# Editing a minibinder against a GNAT family N-acetyltransferase

The target was a GNAT family N-acetyltransferase.

Target sequence: MRLFRAQPRIALAGAEEAAAIAGLYSRAWDRHRGRLDERLIADQTPAAEEVSAWLNGGFEVFTASLEGALAGVVRCSFPTGTCMVDRMAVDPDRHNAGVGRAMAEHAIARARRAGVTKVWVQATPKLEDVVQLYRSLGFRESGHLRAHYWGEDVTLMELPL

Starting binder sequence: MVTYEAYMFAELKDEDGEYVSFFKIIEEEEDIDEDDEEAVEEGREEFEEEVLEFLEEYVEKNKPILMKIRWYVNGELVSIYVKVN

All structures and outcomes here were predicted by computation, and none was measured.

## Step 1: F22E

Phe22, in the binder's second strand, lay against target Arg9 and was changed to glutamate. The modelled interface deteriorated sharply, leaving the starting design as the incumbent. The variant could not be placed reliably on the target. Although glutamate can pair with arginine, it probably could not replace the broad surface of an aromatic ring.

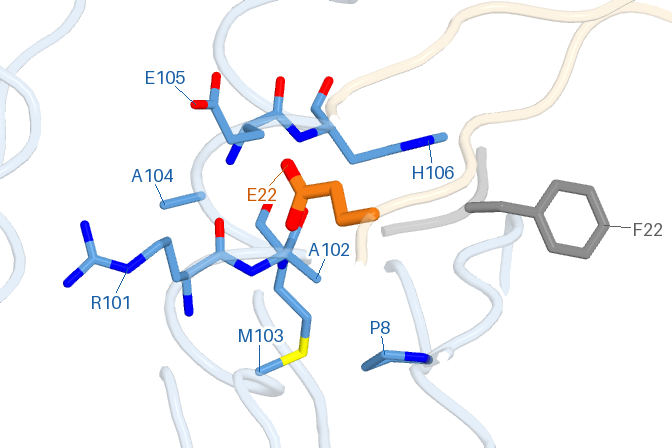
F22E laid onto the incumbent's pose, with the old side chain gray, the new one orange, and target residues including Pro8, Arg101 and His106 blue. Each close-up shows one of several predicted models, with close polar atoms joined by dashes; a bond that most other predictions lack is treated as absent in the text.

## Step 2: K24P

Proline replaced binder Lys24, a second-strand residue that rested on target Gln7. The variant was predicted to bind far worse and was dropped. Its position on the target was uncertain. Proline restricts the backbone and lacks an amide hydrogen, so it may have distorted the strand that paired with the target.

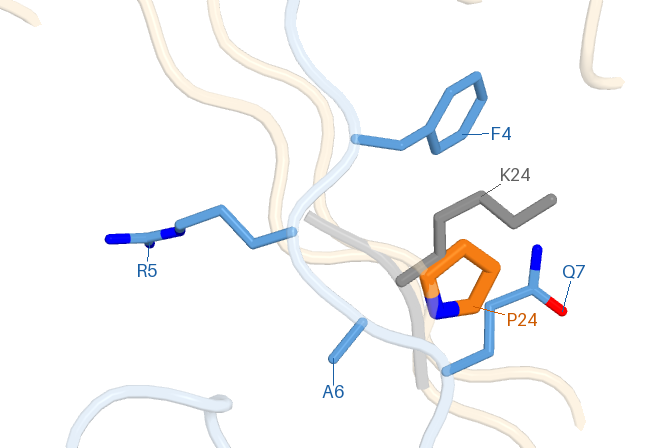
K24P with target Phe4, Arg5, Ala6 and Gln7.

## Step 3: S21E

Binder Ser21, also in the second strand, became glutamate. The serine had hydrogen-bonded backbone to backbone with target Ile10, and had both touched and hydrogen-bonded to target His106. Predicted binding was much worse, and the incumbent stayed. No dependable contacts emerged, but a long, charged side chain plausibly did not fit where the small serine had.

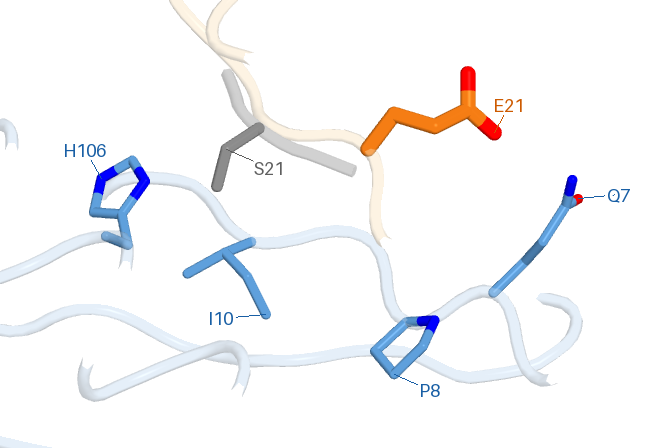
S21E superimposed on the incumbent's pose, with target Pro8, Ile10 and His106.

## Step 4: F9H, E11K and F23Q

In the binder's first strand, Phe9, which contacted target Glu105, His106 and Ala109, became histidine, and Glu11, salt-bridged to target Arg113, became lysine. Glutamine replaced second-strand Phe23, which paired its backbone with target Pro8 and nestled among Pro8, Gly98, Arg101 and Ala102.

Together the edits caused a large deterioration in the modelled interface, and none was kept. The binding arrangement was unresolved. Lost hydrophobic packing and a positive charge facing target Arg113 were both possible causes, which this step could not separate.

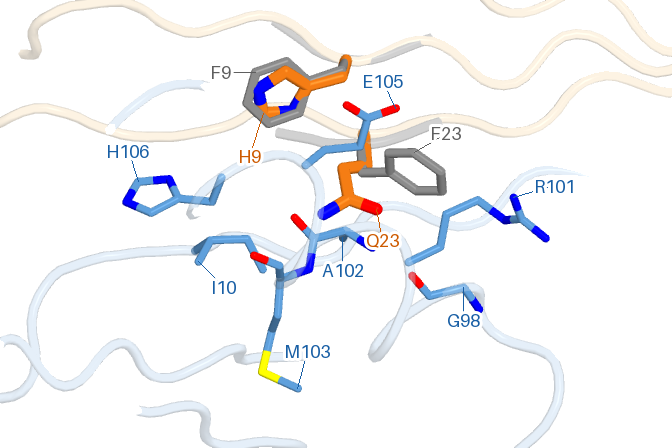
F23Q and F9H laid onto the incumbent's pose, with target Gly98, Arg101, Ala102, Glu105 and His106.

## Step 5: V20K

Lysine was substituted for binder Val20, which sat in the second strand against target Arg9. This design was expected to bind far worse, so valine stayed. The model offered no trustworthy placement. Exchanging a compact, strand-favoring residue for a positive charge beside arginine may have cost packing and added repulsion.

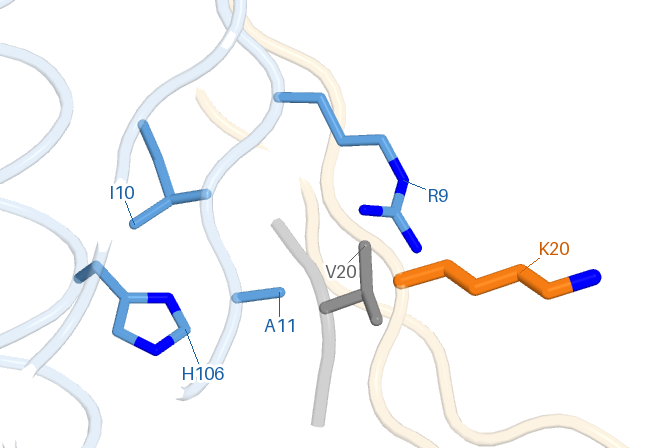
V20K overlaid on the incumbent's pose, with target Arg9, Ile10 and Ala11.

## Step 6: F22K

Binder Phe22, the ring against target Arg9, was this time changed to lysine. The modelled interface deteriorated severely, and the edit was discarded. New contacts could not be assigned. Since both charges had now fared poorly here, loss of the phenyl ring seemed a better explanation than repulsion alone.

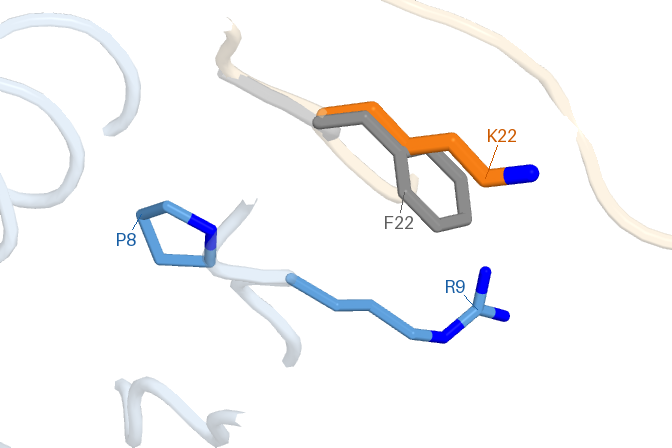
F22K with target Pro8 and Arg9.

## Step 7: F9W, S21Q and E27I

Binder Phe9, on the target helix at Glu105, His106 and Ala109, became tryptophan, and binder Ser21, bonded to target Ile10 and His106, became glutamine. Farther along the second strand, isoleucine replaced Glu27, which only grazed target Arg2 and Leu3.

The combination was predicted to bind much worse and was set aside. It yielded no reliable complex. Larger side chains may have crowded target His106, consistent with S21E, though no single edit could be blamed.

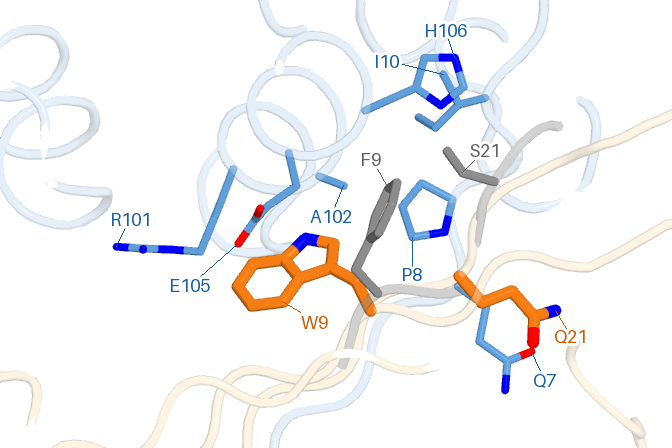
F9W and S21Q with target Ile10, Ala102, Glu105 and His106.

## Step 8: E27K

Binder Glu27, in marginal contact with target Arg2 and Leu3, was changed alone to lysine. A steep deterioration of the modelled interface followed, and glutamate was retained. The variant's placement was uncertain, and the faint original contacts did not explain so large an effect. Possibly a negative charge suited this target segment, which carries Arg2 and Arg5.

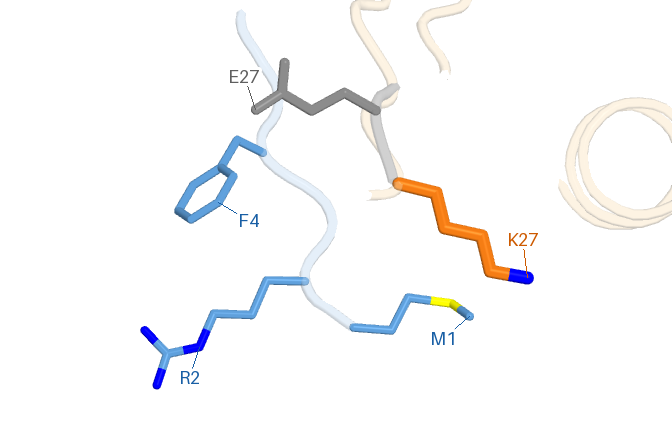
E27K laid onto the incumbent's pose, with target Met1, Arg2 and Phe4.

## Step 9: Y19R

Arginine took the place of Tyr19, which leaned on target Arg113 from the binder's second strand. Predicted binding became far worse, leaving the incumbent unchanged. No convincing arrangement was found. The edit likely traded an aromatic surface suited to arginine for repulsion between like charges.

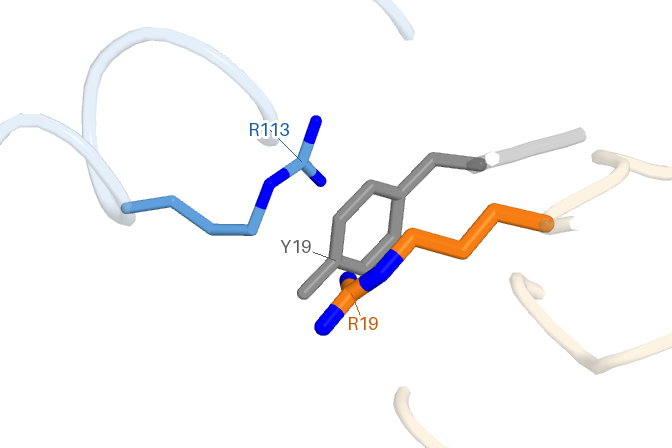
Y19R superimposed on the incumbent's pose, with target Arg113.

## Step 10: E11W, Y19Q and F22W

Binder Glu11 and Tyr19, which met target Arg113 through a salt bridge and packing respectively, became tryptophan and glutamine. Binder Phe22, on target Arg9, also became tryptophan. The modelled interface deteriorated greatly, and the set was rejected. Its contacts were too uncertain to read. Removing the partners of target Arg113 was a plausible cause, but the bulkier ring at binder position 22 could also have contributed.

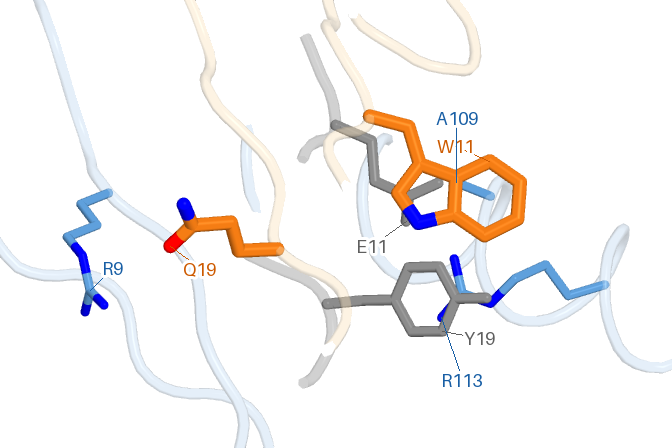
E11W and Y19Q overlaid on the incumbent's pose, with target Arg9, Ala109 and Arg113.

## Step 11: R70F

Arg70, in the binder's third strand, was changed to phenylalanine. It had formed a salt bridge with target Glu105 and lain against target Leu137, hydrogen-bonding to that residue's backbone. The variant was computed to bind far worse and was not kept. It had no well-defined placement. A nonpolar ring was probably a poor match for the charged patch around target Arg101 and Glu105.

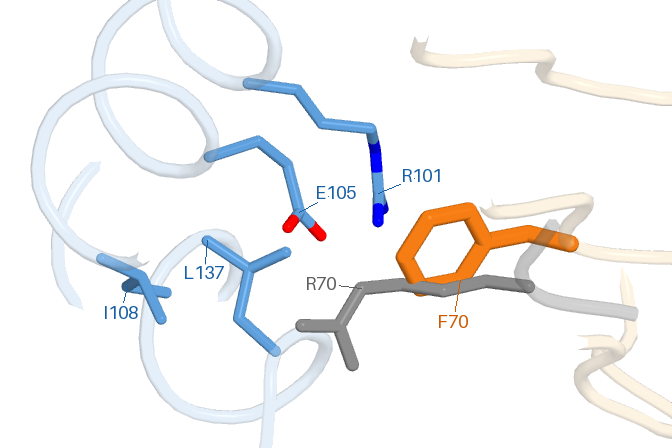
R70F with target Arg101, Glu105, Ile108 and Leu137.

## Step 12: K24F

Binder Lys24, resting on target Gln7, was replaced with phenylalanine. The modelled interface improved, and this variant became the incumbent.

Phe24 kept the contact with target Gln7, while elsewhere binder Lys68 no longer sat near the like charge of target Arg112. Phenylalanine suits a strand, unlike the proline tried earlier, and may have offered a firmer packing surface than flexible lysine. Whether the change around Lys68 contributed was unclear.

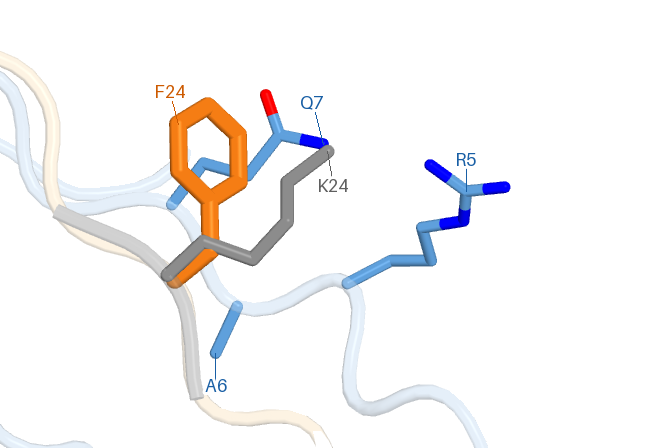
K24F with target Arg5, Ala6 and Gln7.

## Step 13: S21V

On the design carrying K24F, valine replaced binder Ser21, which touched and hydrogen-bonded to target Ile10 and His106. The result was predicted to bind much worse, so serine remained. No reliable geometry was obtained. Even a fairly small residue had not substituted for serine, suggesting, alongside glutamate and glutamine, that this site favored minimal bulk, a hydroxyl for target His106, or both.

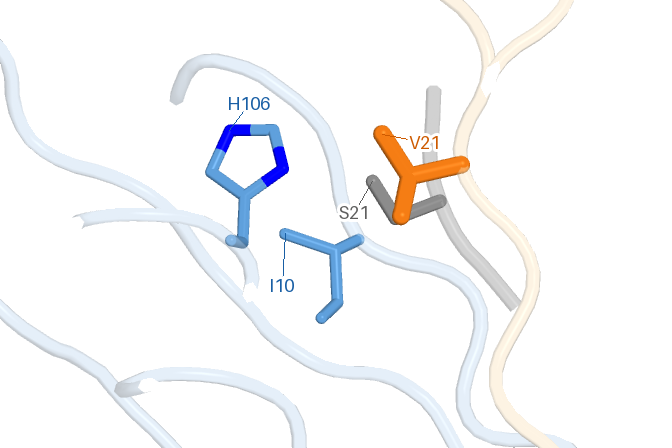
S21V with target Ile10 and His106.

## Step 14: F23L

Leucine replaced binder Phe23, which had a backbone hydrogen bond to target Pro8 and fitted against Pro8, Gly98, Arg101 and Ala102. The design was predicted to bind better, and F23L joined K24F in the incumbent.

Leu23 preserved the backbone bond and the packing with target Gly98, Arg101 and Ala102, although packing against Pro8 was lost. An aromatic ring thus appeared unnecessary. A smaller hydrophobic side chain may have settled more easily against the start of the target helix, but no new contact accounted for the gain.

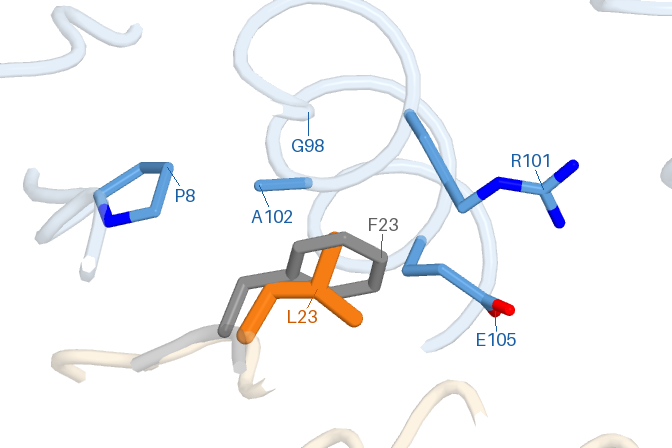
F23L with target Pro8, Gly98, Arg101 and Ala102.

## Step 15: I25V

Binder Ile25, lying against target Arg5 from the second strand, was shortened to valine. Predicted binding was essentially unchanged, and the incumbent kept isoleucine. Val25 only brushed target Phe4, Arg5 and Ala6. Both residues are branched and favor strands, so the extra methyl group apparently mattered little.

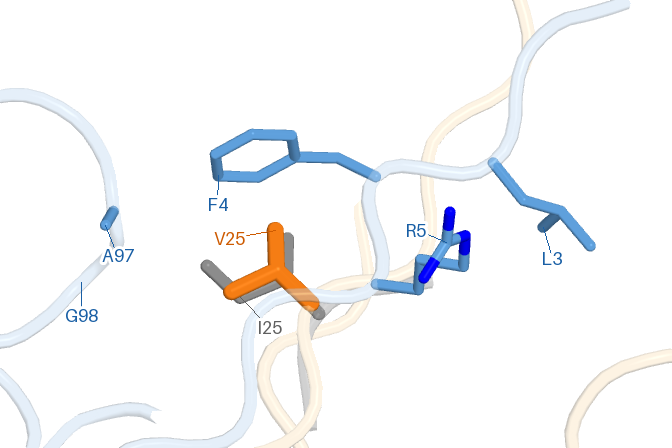
I25V with target Leu3, Phe4 and Arg5.

## Step 16: E5L, I25V and R70D

Binder Glu5, a first-strand residue with no consistent target contact, became leucine, and binder Ile25, on target Arg5, again became valine. Aspartate replaced binder Arg70, which engaged target Glu105 and Leu137 but also lay near the positive charge of target Arg101. With these edits the modelled interface improved, and all were carried into the incumbent.

Binder Leu5 lightly touched target Arg5, while Val25 both packed against that arginine and paired with its backbone. Binder Asp70 formed a salt bridge with target Arg101, giving up the Leu137 contacts and sitting near the like charge of Glu105. Switching partners might explain why aspartate was accommodated where phenylalanine was not. I25V alone had been neutral, which pointed to the other edits or to the combination, but neither E5L nor R70D was tested alone.

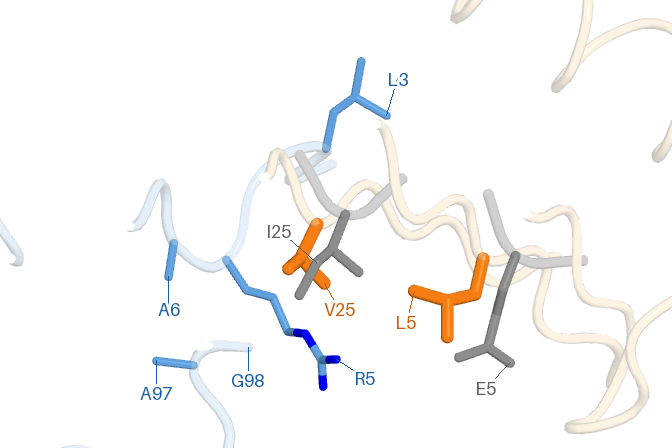
I25V and E5L with target Leu3, Arg5, Ala6 and Gly98.

## Step 17: I26K

Lysine replaced Ile26, which contacted target Leu3 and Phe4 from the binder's second strand. The modelled interface held about level, and the edit was not adopted. Lys26 still lay against target Phe4 but lost Leu3, and binder Lys68 now approached the like charge of target Arg101. Lysine's hydrocarbon stem probably supplied part of the packing that isoleucine had provided.

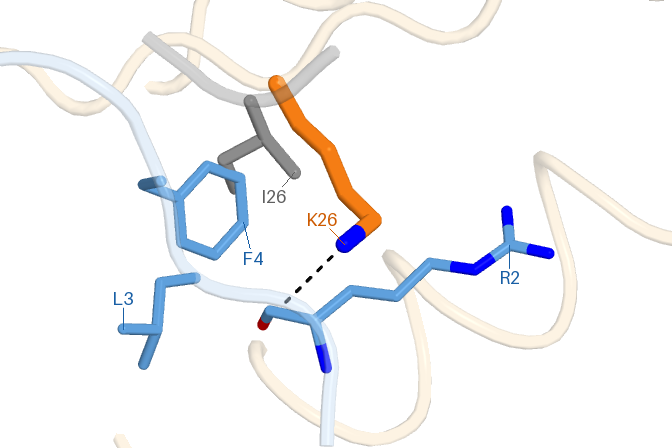
I26K with target Arg2, Leu3 and Phe4.

## The final design

The best design came from step 16 and carried E5L, F23L, K24F, I25V and R70D. It was predicted to bind far better than the start, with a confidently modelled interface.

Final binder sequence: MVTYLAYMFAELKDEDGEYVSFLFVIEEEEDIDEDDEEAVEEGREEFEEEVLEFLEEYVEKNKPILMKIDWYVNGELVSIYVKVN

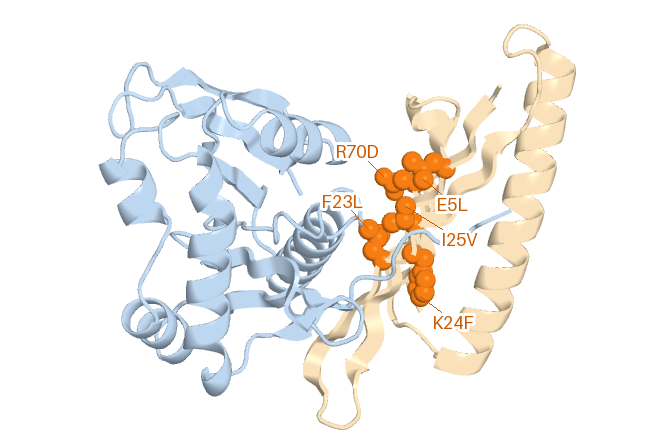
The whole final complex, with the target pale blue, the binder pale orange and side chains that differ from the start as orange spheres.

## What this target wants from a binder

The predictions favored a binder strand running along the target's N-terminal segment, with binder positions 21, 23, 25 and 27 pairing backbones with target Ile10, Pro8, Arg5 and Leu3, respectively. On that strand they favored a small serine at 21 for target His106, hydrophobic leucine at 23 against target Gly98, Arg101 and Ala102, and phenylalanine at 24 beside target Phe4 and Gln7. Binder positions 25 and 26 were more forgiving, accepting valine and lysine respectively.

Target arginines were best met by packing surfaces or acids: binder Val20 and Phe22 at Arg9, binder Tyr19 and Glu11 at Arg113, and binder Glu27, finally salt-bridged, at Arg5. Along the target helix, the favored design kept binder Phe9 against Glu105, His106 and Ala109, and paired binder Lys68 and Asp70 with target Glu105 and Arg101. The evidence for binder Phe9, Glu11 and Asp70 came only from contacts and combined edits, and Lys68 was never varied.

The predictions argued against positive charges at binder positions 19, 20, 22 and 27, an acid at 22, larger residues at 21, proline at 24 and a nonpolar ring at 70.